# Nanobody design against sporulation protein YabP

The target is sporulation protein YabP from the Terrabacteria group, possibly a single domain of it.

Target sequence: MDNRLESVTLISEIKLNDRKKVSLSGLKKLVSFDPEEFVMDTNLGPLVLKGSNLEIVKLDIIDGNLQIKGKINSLVYLDGKDSKKDNGILAKLFK

Starting nanobody, numbered sequentially along the chain: QVQLQESGGGLVQAGGSLRLSCAASGSISRFNIMGWYRQAPGKQRELVAHSIGGSNTDYADSVKGRFTISRDNAKNTVYLQMNSLKPEDTAVYYCNALRARRGYPVEDYWGQGTQVTVSS

Predicted complex (target, then binder):
Amino acid sequence: MDNRLESVTLISEIKLNDRKKVSLSGLKKLVSFDPEEFVMDTNLGPLVLKGSNLEIVKLDIIDGNLQIKGKINSLVYLDGKDSKKDNGILAKLFK
Amino acid sequence: QVQLQESGGGLVQAGGSLRLSCAASGSISRFNIMGWYRQAPGKQRELVAHSIGGSNTDYADSVKGRFTISRDNAKNTVYLQMNSLKPEDTAVYYCNALRARRGYPVEDYWGQGTQVTVSS
Repeated sequence: MDNRLESVTLISEIKLNDRKKVSLSGLKKLVSFDPEEFVMDTNLGPLVLKGSNLEIVKLDIIDGNLQIKGKINSLVYLDGKDSKKDNGILAKLFK
Repeated sequence: QVQLQESGGGLVQAGGSLRLSCAASGSISRFNIMGWYRQAPGKQRELVAHSIGGSNTDYADSVKGRFTISRDNAKNTVYLQMNSLKPEDTAVYYCNALRARRGYPVEDYWGQGTQVTVSS
């Protein structure tokens, strides 16, 4: 069949529109969510989205696509290395 | 522990209608998202329809205008009304439910599936 399909690895993309809508692909697992926070496992690693009045617009758990609406405050990837508790840029800003 | 059980599948001629039911062993008002997926032979399972919260629905493009998802909280059942069926709708149809609570991992439940066969 299509030899591209043998990898089954999805490219993970995030599209943020007007701070009101996020569309993302490459979702492996929706770990938790509420109106203020989404915790997700993606092809590029764990990702946390924070905001207010967050609602799922569309979720395809097979294809790994998620659309969220609400007021978006932040999107932060959590690296596997946890030596600083924060990413290096944030740690520098708070010192 | 929640169990989901589908029913209402069967053989129907093209142009016909079926209504699938997904009965839950507990209250469905607890699920943030309930929906239907389907899997045709040799293909990946695909999303058909969602019921998100109490009022939002979304459909795959291939079924818009023909399929309707609905919930009956009193009967703890989610329905998929399928009209104007085509041979391409032949698949096993699976019920899916997601529950999210603050401070807890998302709970993801699947039923066992019900076969729909649409003959030409």

All structures and binding outcomes here are computational predictions, and none has been measured.

## 1. H50Y+N96T+L98V

With H50Y+N96T+L98V, the nanobody is likely a far poorer binder than the starting design, which remains the working design. Originally, H50 in CDR2 hydrogen-bonds to the backbone of target L59, L98 in CDR3 lies against that same leucine, and N96 grazes target I61. The variant yields no reliable pose, so disruption around target L59 is only a plausible explanation.

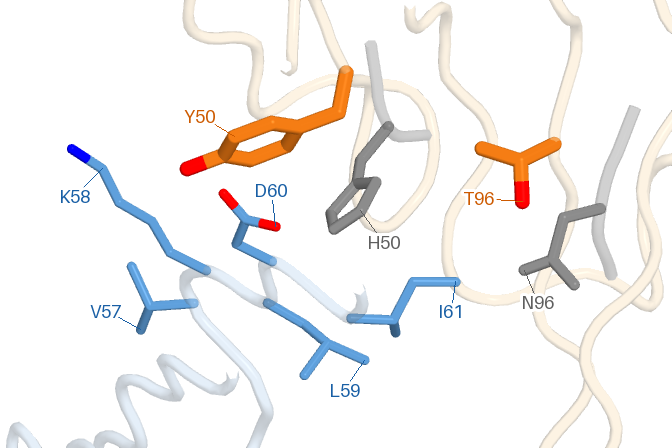
H50Y and N96T beside target V57 to I61, with old side chains gray, new ones orange and target residues blue. The close-ups each come from a single predicted structure, whose polar contacts are dashed; a bond that most other predictions lack is treated as absent in the text.

## 2. N32L+V106L+D108G

For N32L+V106L+D108G, predicted affinity stays level, and the working design stands. L32 in CDR1 still meets target F33. In CDR3, L106 covers less of the target's L30–F33 strand than valine does, but keeps the backbone hydrogen bond to target V31. G108 gives up a faint contact with target I61, and binder R102 loses its salt bridge to target E36, at no apparent net cost.

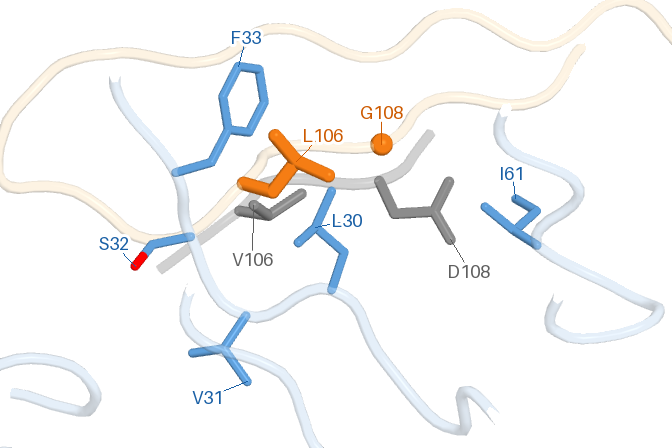
V106L and D108G with target L30 to F33 and I61.

## 3. I33T+N96T+Y104H

I33T+N96T+Y104H is predicted to be neutral and is not kept. In CDR1, I33 rests on target I56 and L59, whereas the smaller T33 only brushes I56. Binder positions 96 and 104 have marginal contacts at most, before and after. Since N96T is tolerated here, H50Y and L98V become the likelier causes in step 1.

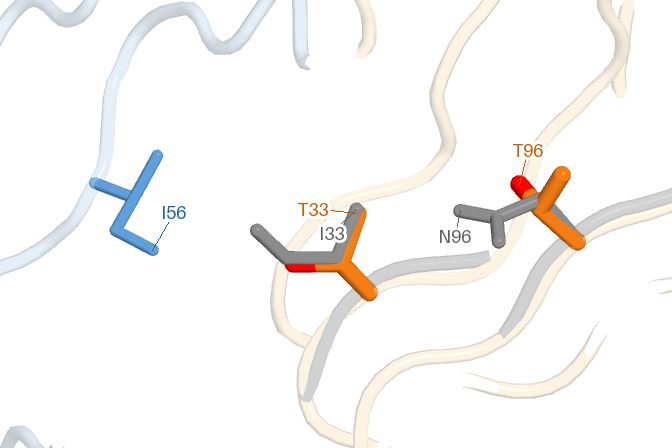
I33T and N96T with target I56, the old binder laid onto the new pose.

## 4. N32H+R102K+D108E

N32H+R102K+D108E likely makes a far better binder, and it becomes the working design. H32 keeps the contact with target F33, where its ring may suit the aromatic surface. K102 trades the salt bridge with target E36 for a light touch on target D34. The longer E108 packs against target I61, which aspartate scarcely reaches. None of the three is isolated, so they share the credit.

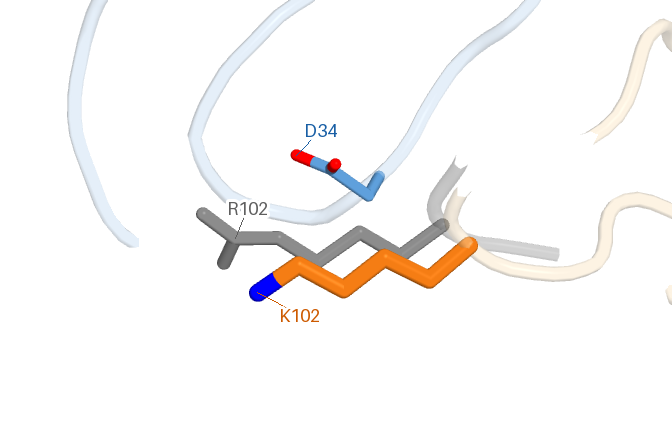
R102K near target D34, the old binder laid onto the new pose.

## 5. I52K+L98E

For I52K+L98E, predicted affinity falls steeply, and the pair is dropped. In the working design, I52 of CDR2 sits on target I56 and V57, while L98 lightly touches target L59 and I61. No dependable pose emerges for the variant. Both mutations put charge beside hydrophobic side chains, where shedding water is probably costly.

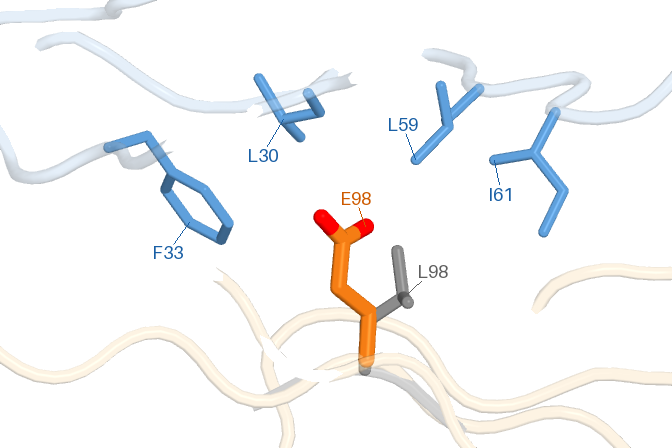
L98E with target L30, F33, L59 and I61, the variant laid onto the earlier design's pose.

## 6. N56W+P105Q

N56W+P105Q is a large predicted setback and is discarded. N56 in CDR2 and P105 in CDR3 start with only glancing contacts. W56 hydrogen-bonds to target E55 and packs on target V57 and K69, while Q105 bonds to target K29 and leans on target V31. However, framework Q44 loses its hydrogen bond to target D63, and framework W110 leaves target I62. The new contacts may pull the binder out of its seat.

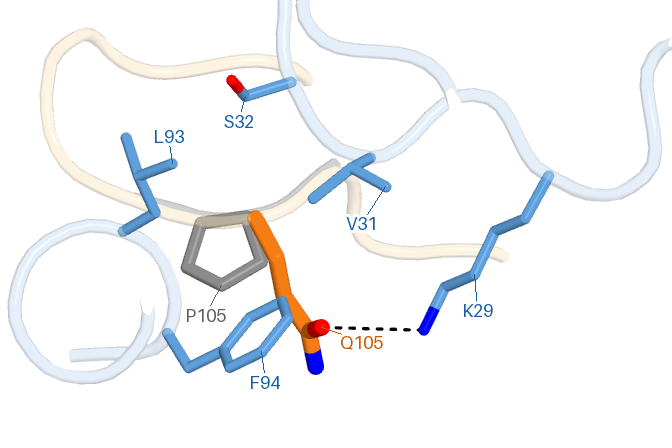
P105Q among target K29, V31, S32, L93 and F94.

## 7. D58Y+L98R+K102E

D58Y+L98R+K102E likely gives a much poorer binder, so the working design holds. The mutations remove binder D58's salt bridge to target K58, put a charge near target L59 and I61, and place an acid where K102 grazes target D34. Without a credible pose, the cause is uncertain, although a charge at binder position 98 recalls step 5.

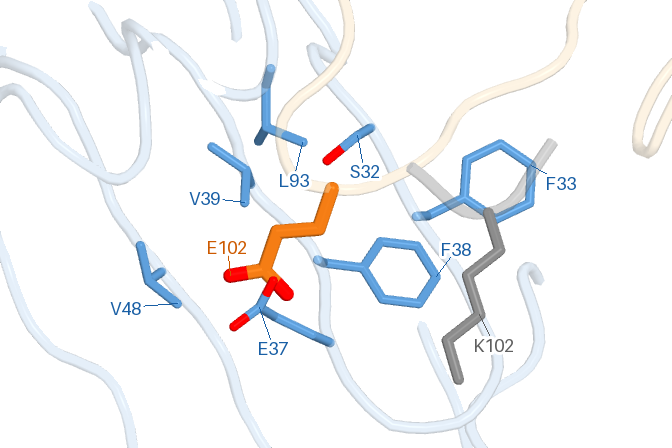
K102E with target S32, F33, E37 and neighbors, the variant laid onto the earlier design's pose.

## 8. D58S+P105R

For D58S+P105R, expected affinity is about unchanged, and neither mutation is kept. S58 loses the salt bridge and only skims target V57 and K58. R105 reaches target F94 but brings its positive charge close to target K29. The salt bridge looks dispensable, though opposing effects could be cancelling.

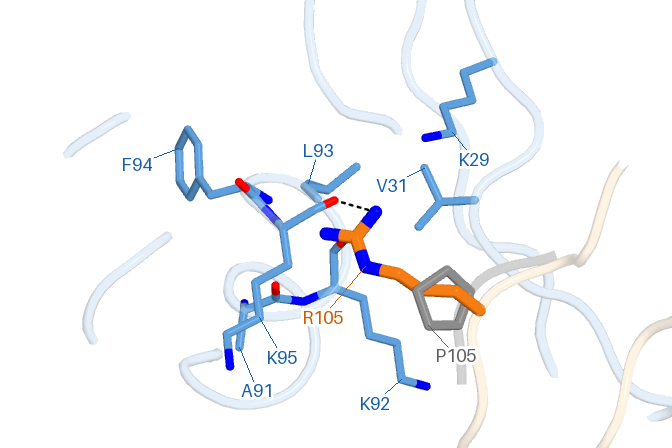
P105R with target K29, V31 and A91 to K95.

## 9. I33Y+H50R

I33Y+H50R is a major setback in the predictions and is set aside. Y33 makes no lasting contact, whereas I33 covers target I56 and L59. R50 keeps the bond to the target's L59 backbone, but it and binder D58 both stop packing on target K58. Binder Q44 also loses its bond to target D63. The larger side chains may not fit here, and arginine may be repelled by the target lysine.

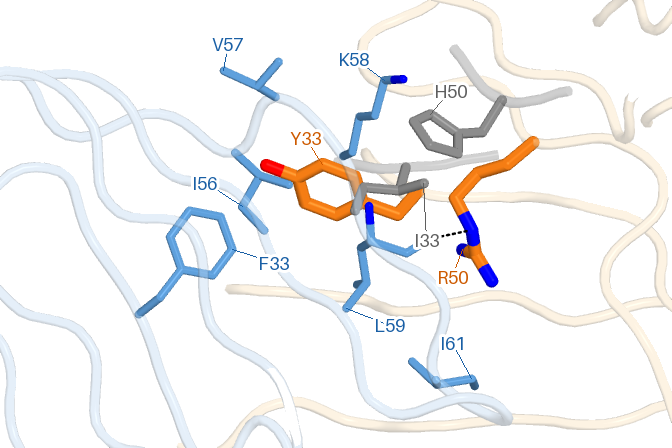
H50R and I33Y with target F33, I56 to L59 and I61.

## 10. I52M+P105A

I52M+P105A is likely a poorer binder than the working design, which stays. M52 keeps target V57 but lets go of target I56, and A105 makes only faint contacts. Binder I33 also comes off target L59, and binder E108 off target I61. Thinner hydrophobic packing probably explains the decline.

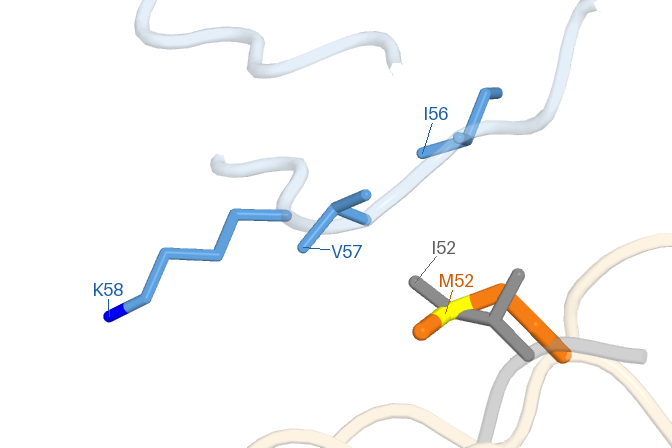
I52M beside target I56, V57 and K58.

## 11. L98Y+K102L

For L98Y+K102L, predicted affinity falls, and the pair is not adopted. Y98 turns light contacts into packing on target L30, L59 and I61 and hydrogen-bonds to the L30 backbone. L102 reaches target L93. Despite these and other gains, binder V106 loses target L30 and its backbone bond to target V31, and the bond from binder Q44 to target D63 breaks. The tyrosine may be prying CDR3 off the strand.

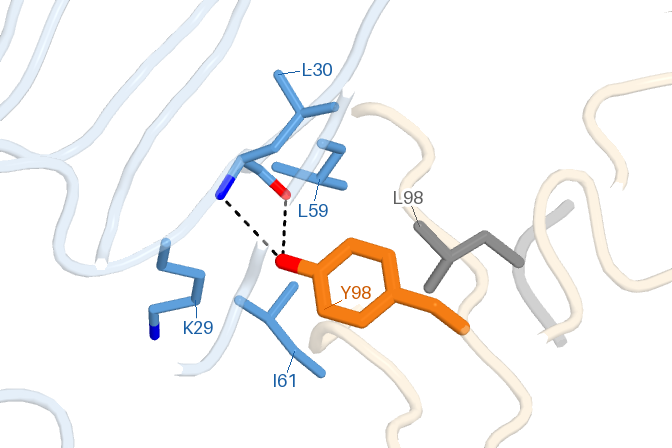
L98Y among target K29, L30, L59 and I61.

## 12. N56G+D58G

N56G+D58G comes out neutral in the predictions, leaving the working design in place. Neither glycine holds on to the target, so a slight contact with target I56 and V57 disappears, along with the salt bridge to target K58. As in step 8, that charge pair seems to contribute little.

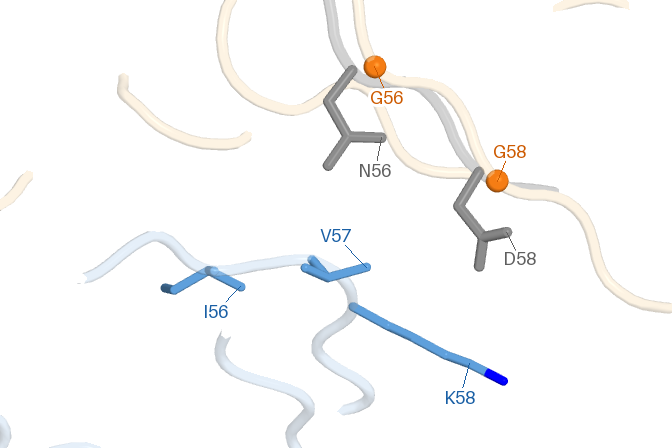
D58G and N56G opposite target I56, V57 and K58.

## 13. N56F+P105M+V106W

N56F+P105M+V106W likely binds far more weakly and is not carried forward. Binder N56 and P105 are peripheral, but V106 fits against target L30 to F33 and pairs with the V31 backbone. The variant has no trustworthy pose. Tryptophan may be too large for that fit, although an aromatic residue at binder position 56 also features in the step 6 setback.

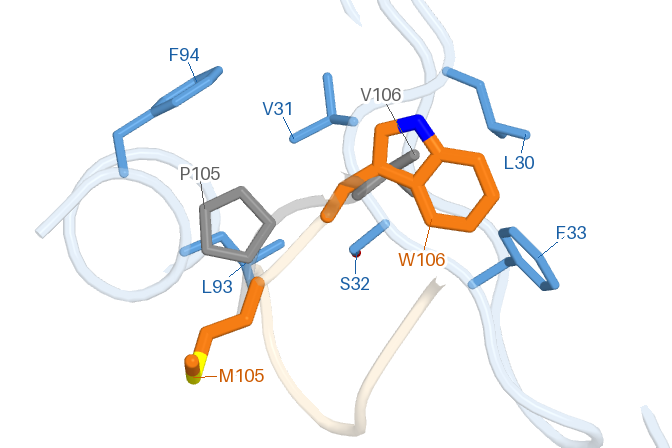
V106W and P105M with target L30 to F33, L93 and F94, the variant laid onto the earlier design's pose.

## 14. A100S+Y104S

For A100S+Y104S, computed affinity holds steady, and the working design is unchanged. In CDR3, S100 preserves alanine's packing on target F33 and adds a hydrogen bond to its backbone. Binder position 104 just brushes target S32 either way. Binder Q44 loses its bond to target D63 here too, so that loss alone is unlikely to explain the earlier setbacks.

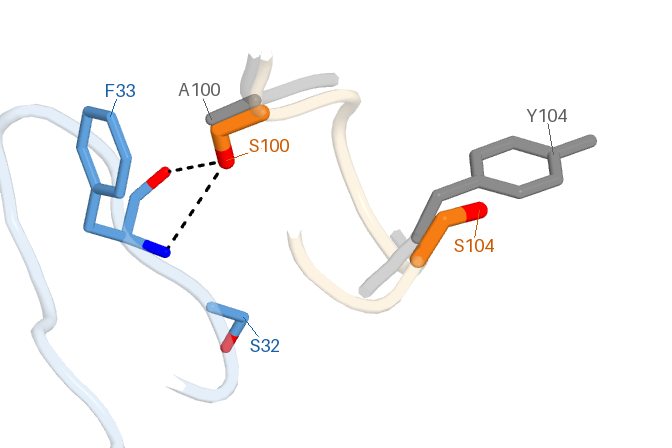
A100S and Y104S beside target S32 and F33.

## 15. D58Y+E108L

D58Y+E108L is a predicted improvement and becomes the working design. Y58 gives up the salt bridge but still packs on target K58, whose long aliphatic stem can suit a ring. L108 offers target I61 a nonpolar partner in place of an acid, and binder L98 gains contact with target F33. Better hydrophobic matching is the likely reason, though neither mutation is tested alone. The result also points to L98R or K102E as the trouble in step 7.

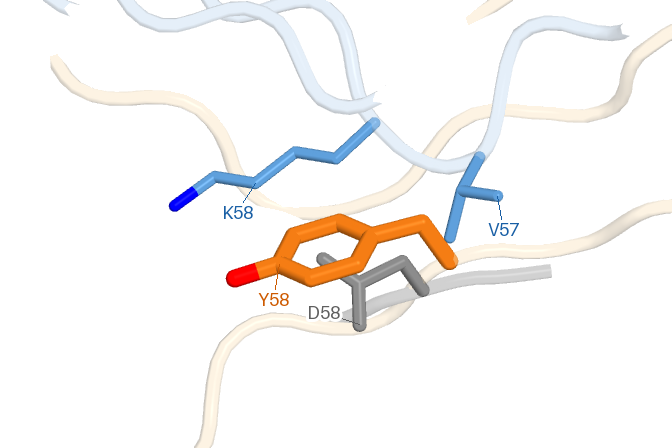
D58Y beside target V57 and K58.

## 16. I52V+V106T

I52V+V106T is likely on par with the working design and is not kept. V52 still rests on target I56. T106 retains the backbone pairing with target V31 and exchanges valine's packing for hydrogen bonds to the backbone of target L30, V31 and S32. Together with step 2, this suggests that the pairing matters more than the exact side chain.

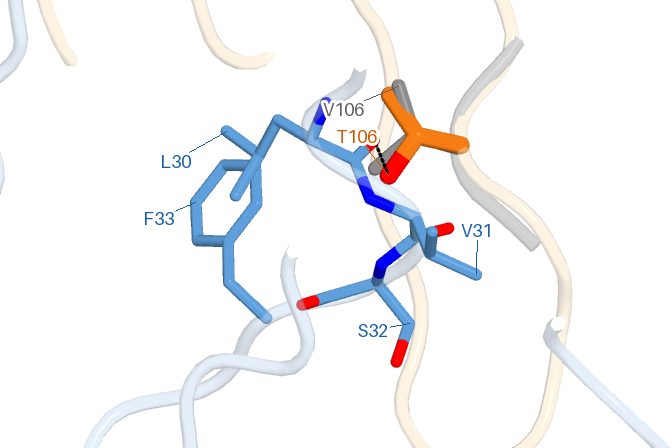
V106T along target L30 to F33.

## 17. K102T+P105S

For K102T+P105S, predicted affinity stays level, so the working design stands. T102 drops a faint contact with target D34, and S105 grazes target V31 and K92. Binder N56 loses a hydrogen bond to the backbone of target I56, with no evident net penalty.

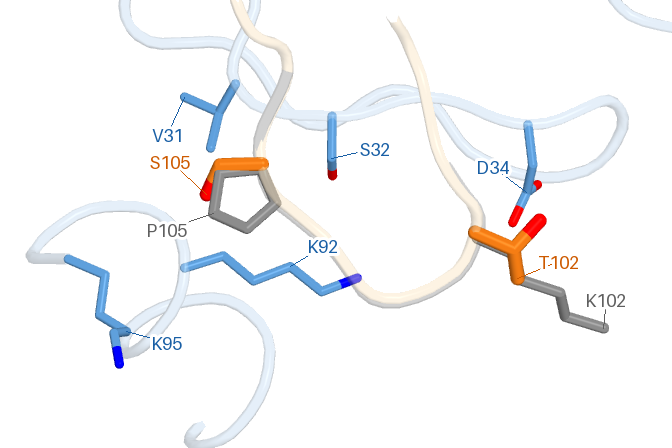
P105S and K102T with target V31, S32, D34, K92 and K95.

## The final design

The best design comes from step 15 and carries N32H+D58Y+R102K+D108L relative to the start. It is predicted to bind far better than the starting nanobody, with a confidently modelled interface.

Final sequence: QVQLQESGGGLVQAGGSLRLSCAASGSISRFHIMGWYRQAPGKQRELVAHSIGGSNTYYADSVKGRFTISRDNAKNTVYLQMNSLKPEDTAVYYCNALRARKGYPVELYWGQGTQVTVSS

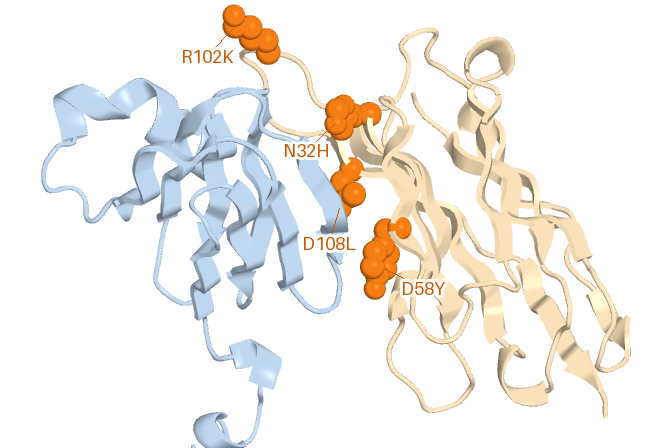
The whole final complex, with the target pale blue, the binder pale orange and side chains that differ from the start as orange spheres.

## What this target wants

The predictions favor a binder that covers two largely hydrophobic stretches of the target, L30–F33 and I56–I62, and hydrogen-bonds to their backbones.

On the first stretch, they favor a modest side chain at binder position 106 (valine, leucine or threonine) that preserves the pairing with target V31. Target F33 is met by binder H32, L98 and a small alanine or serine at 100.

On the second, they favor binder H50 bonded to the target's L59 backbone, a branched aliphatic residue at 52 on target I56, and the combination of Y58 on target K58 with L108 on target I61. Binder I33 covers target L59, though threonine is tolerated. Framework Y37, Q44, R45, L47 and W110 hold the target's K58–D63 region in the final model and are never mutated.

The salt bridges to target E36 and K58 appear expendable, and binder positions 102, 104 and 105 accept several residues. The predictions argue against replacing binder H50 or L98, especially with a charge, and against a charge at 52 or bulky aromatics at 33, 56 or 106. Each warning rests on combined mutations, so the individual culprits are inferred. Added contacts do not seem to pay when the existing packing or backbone pairing is lost.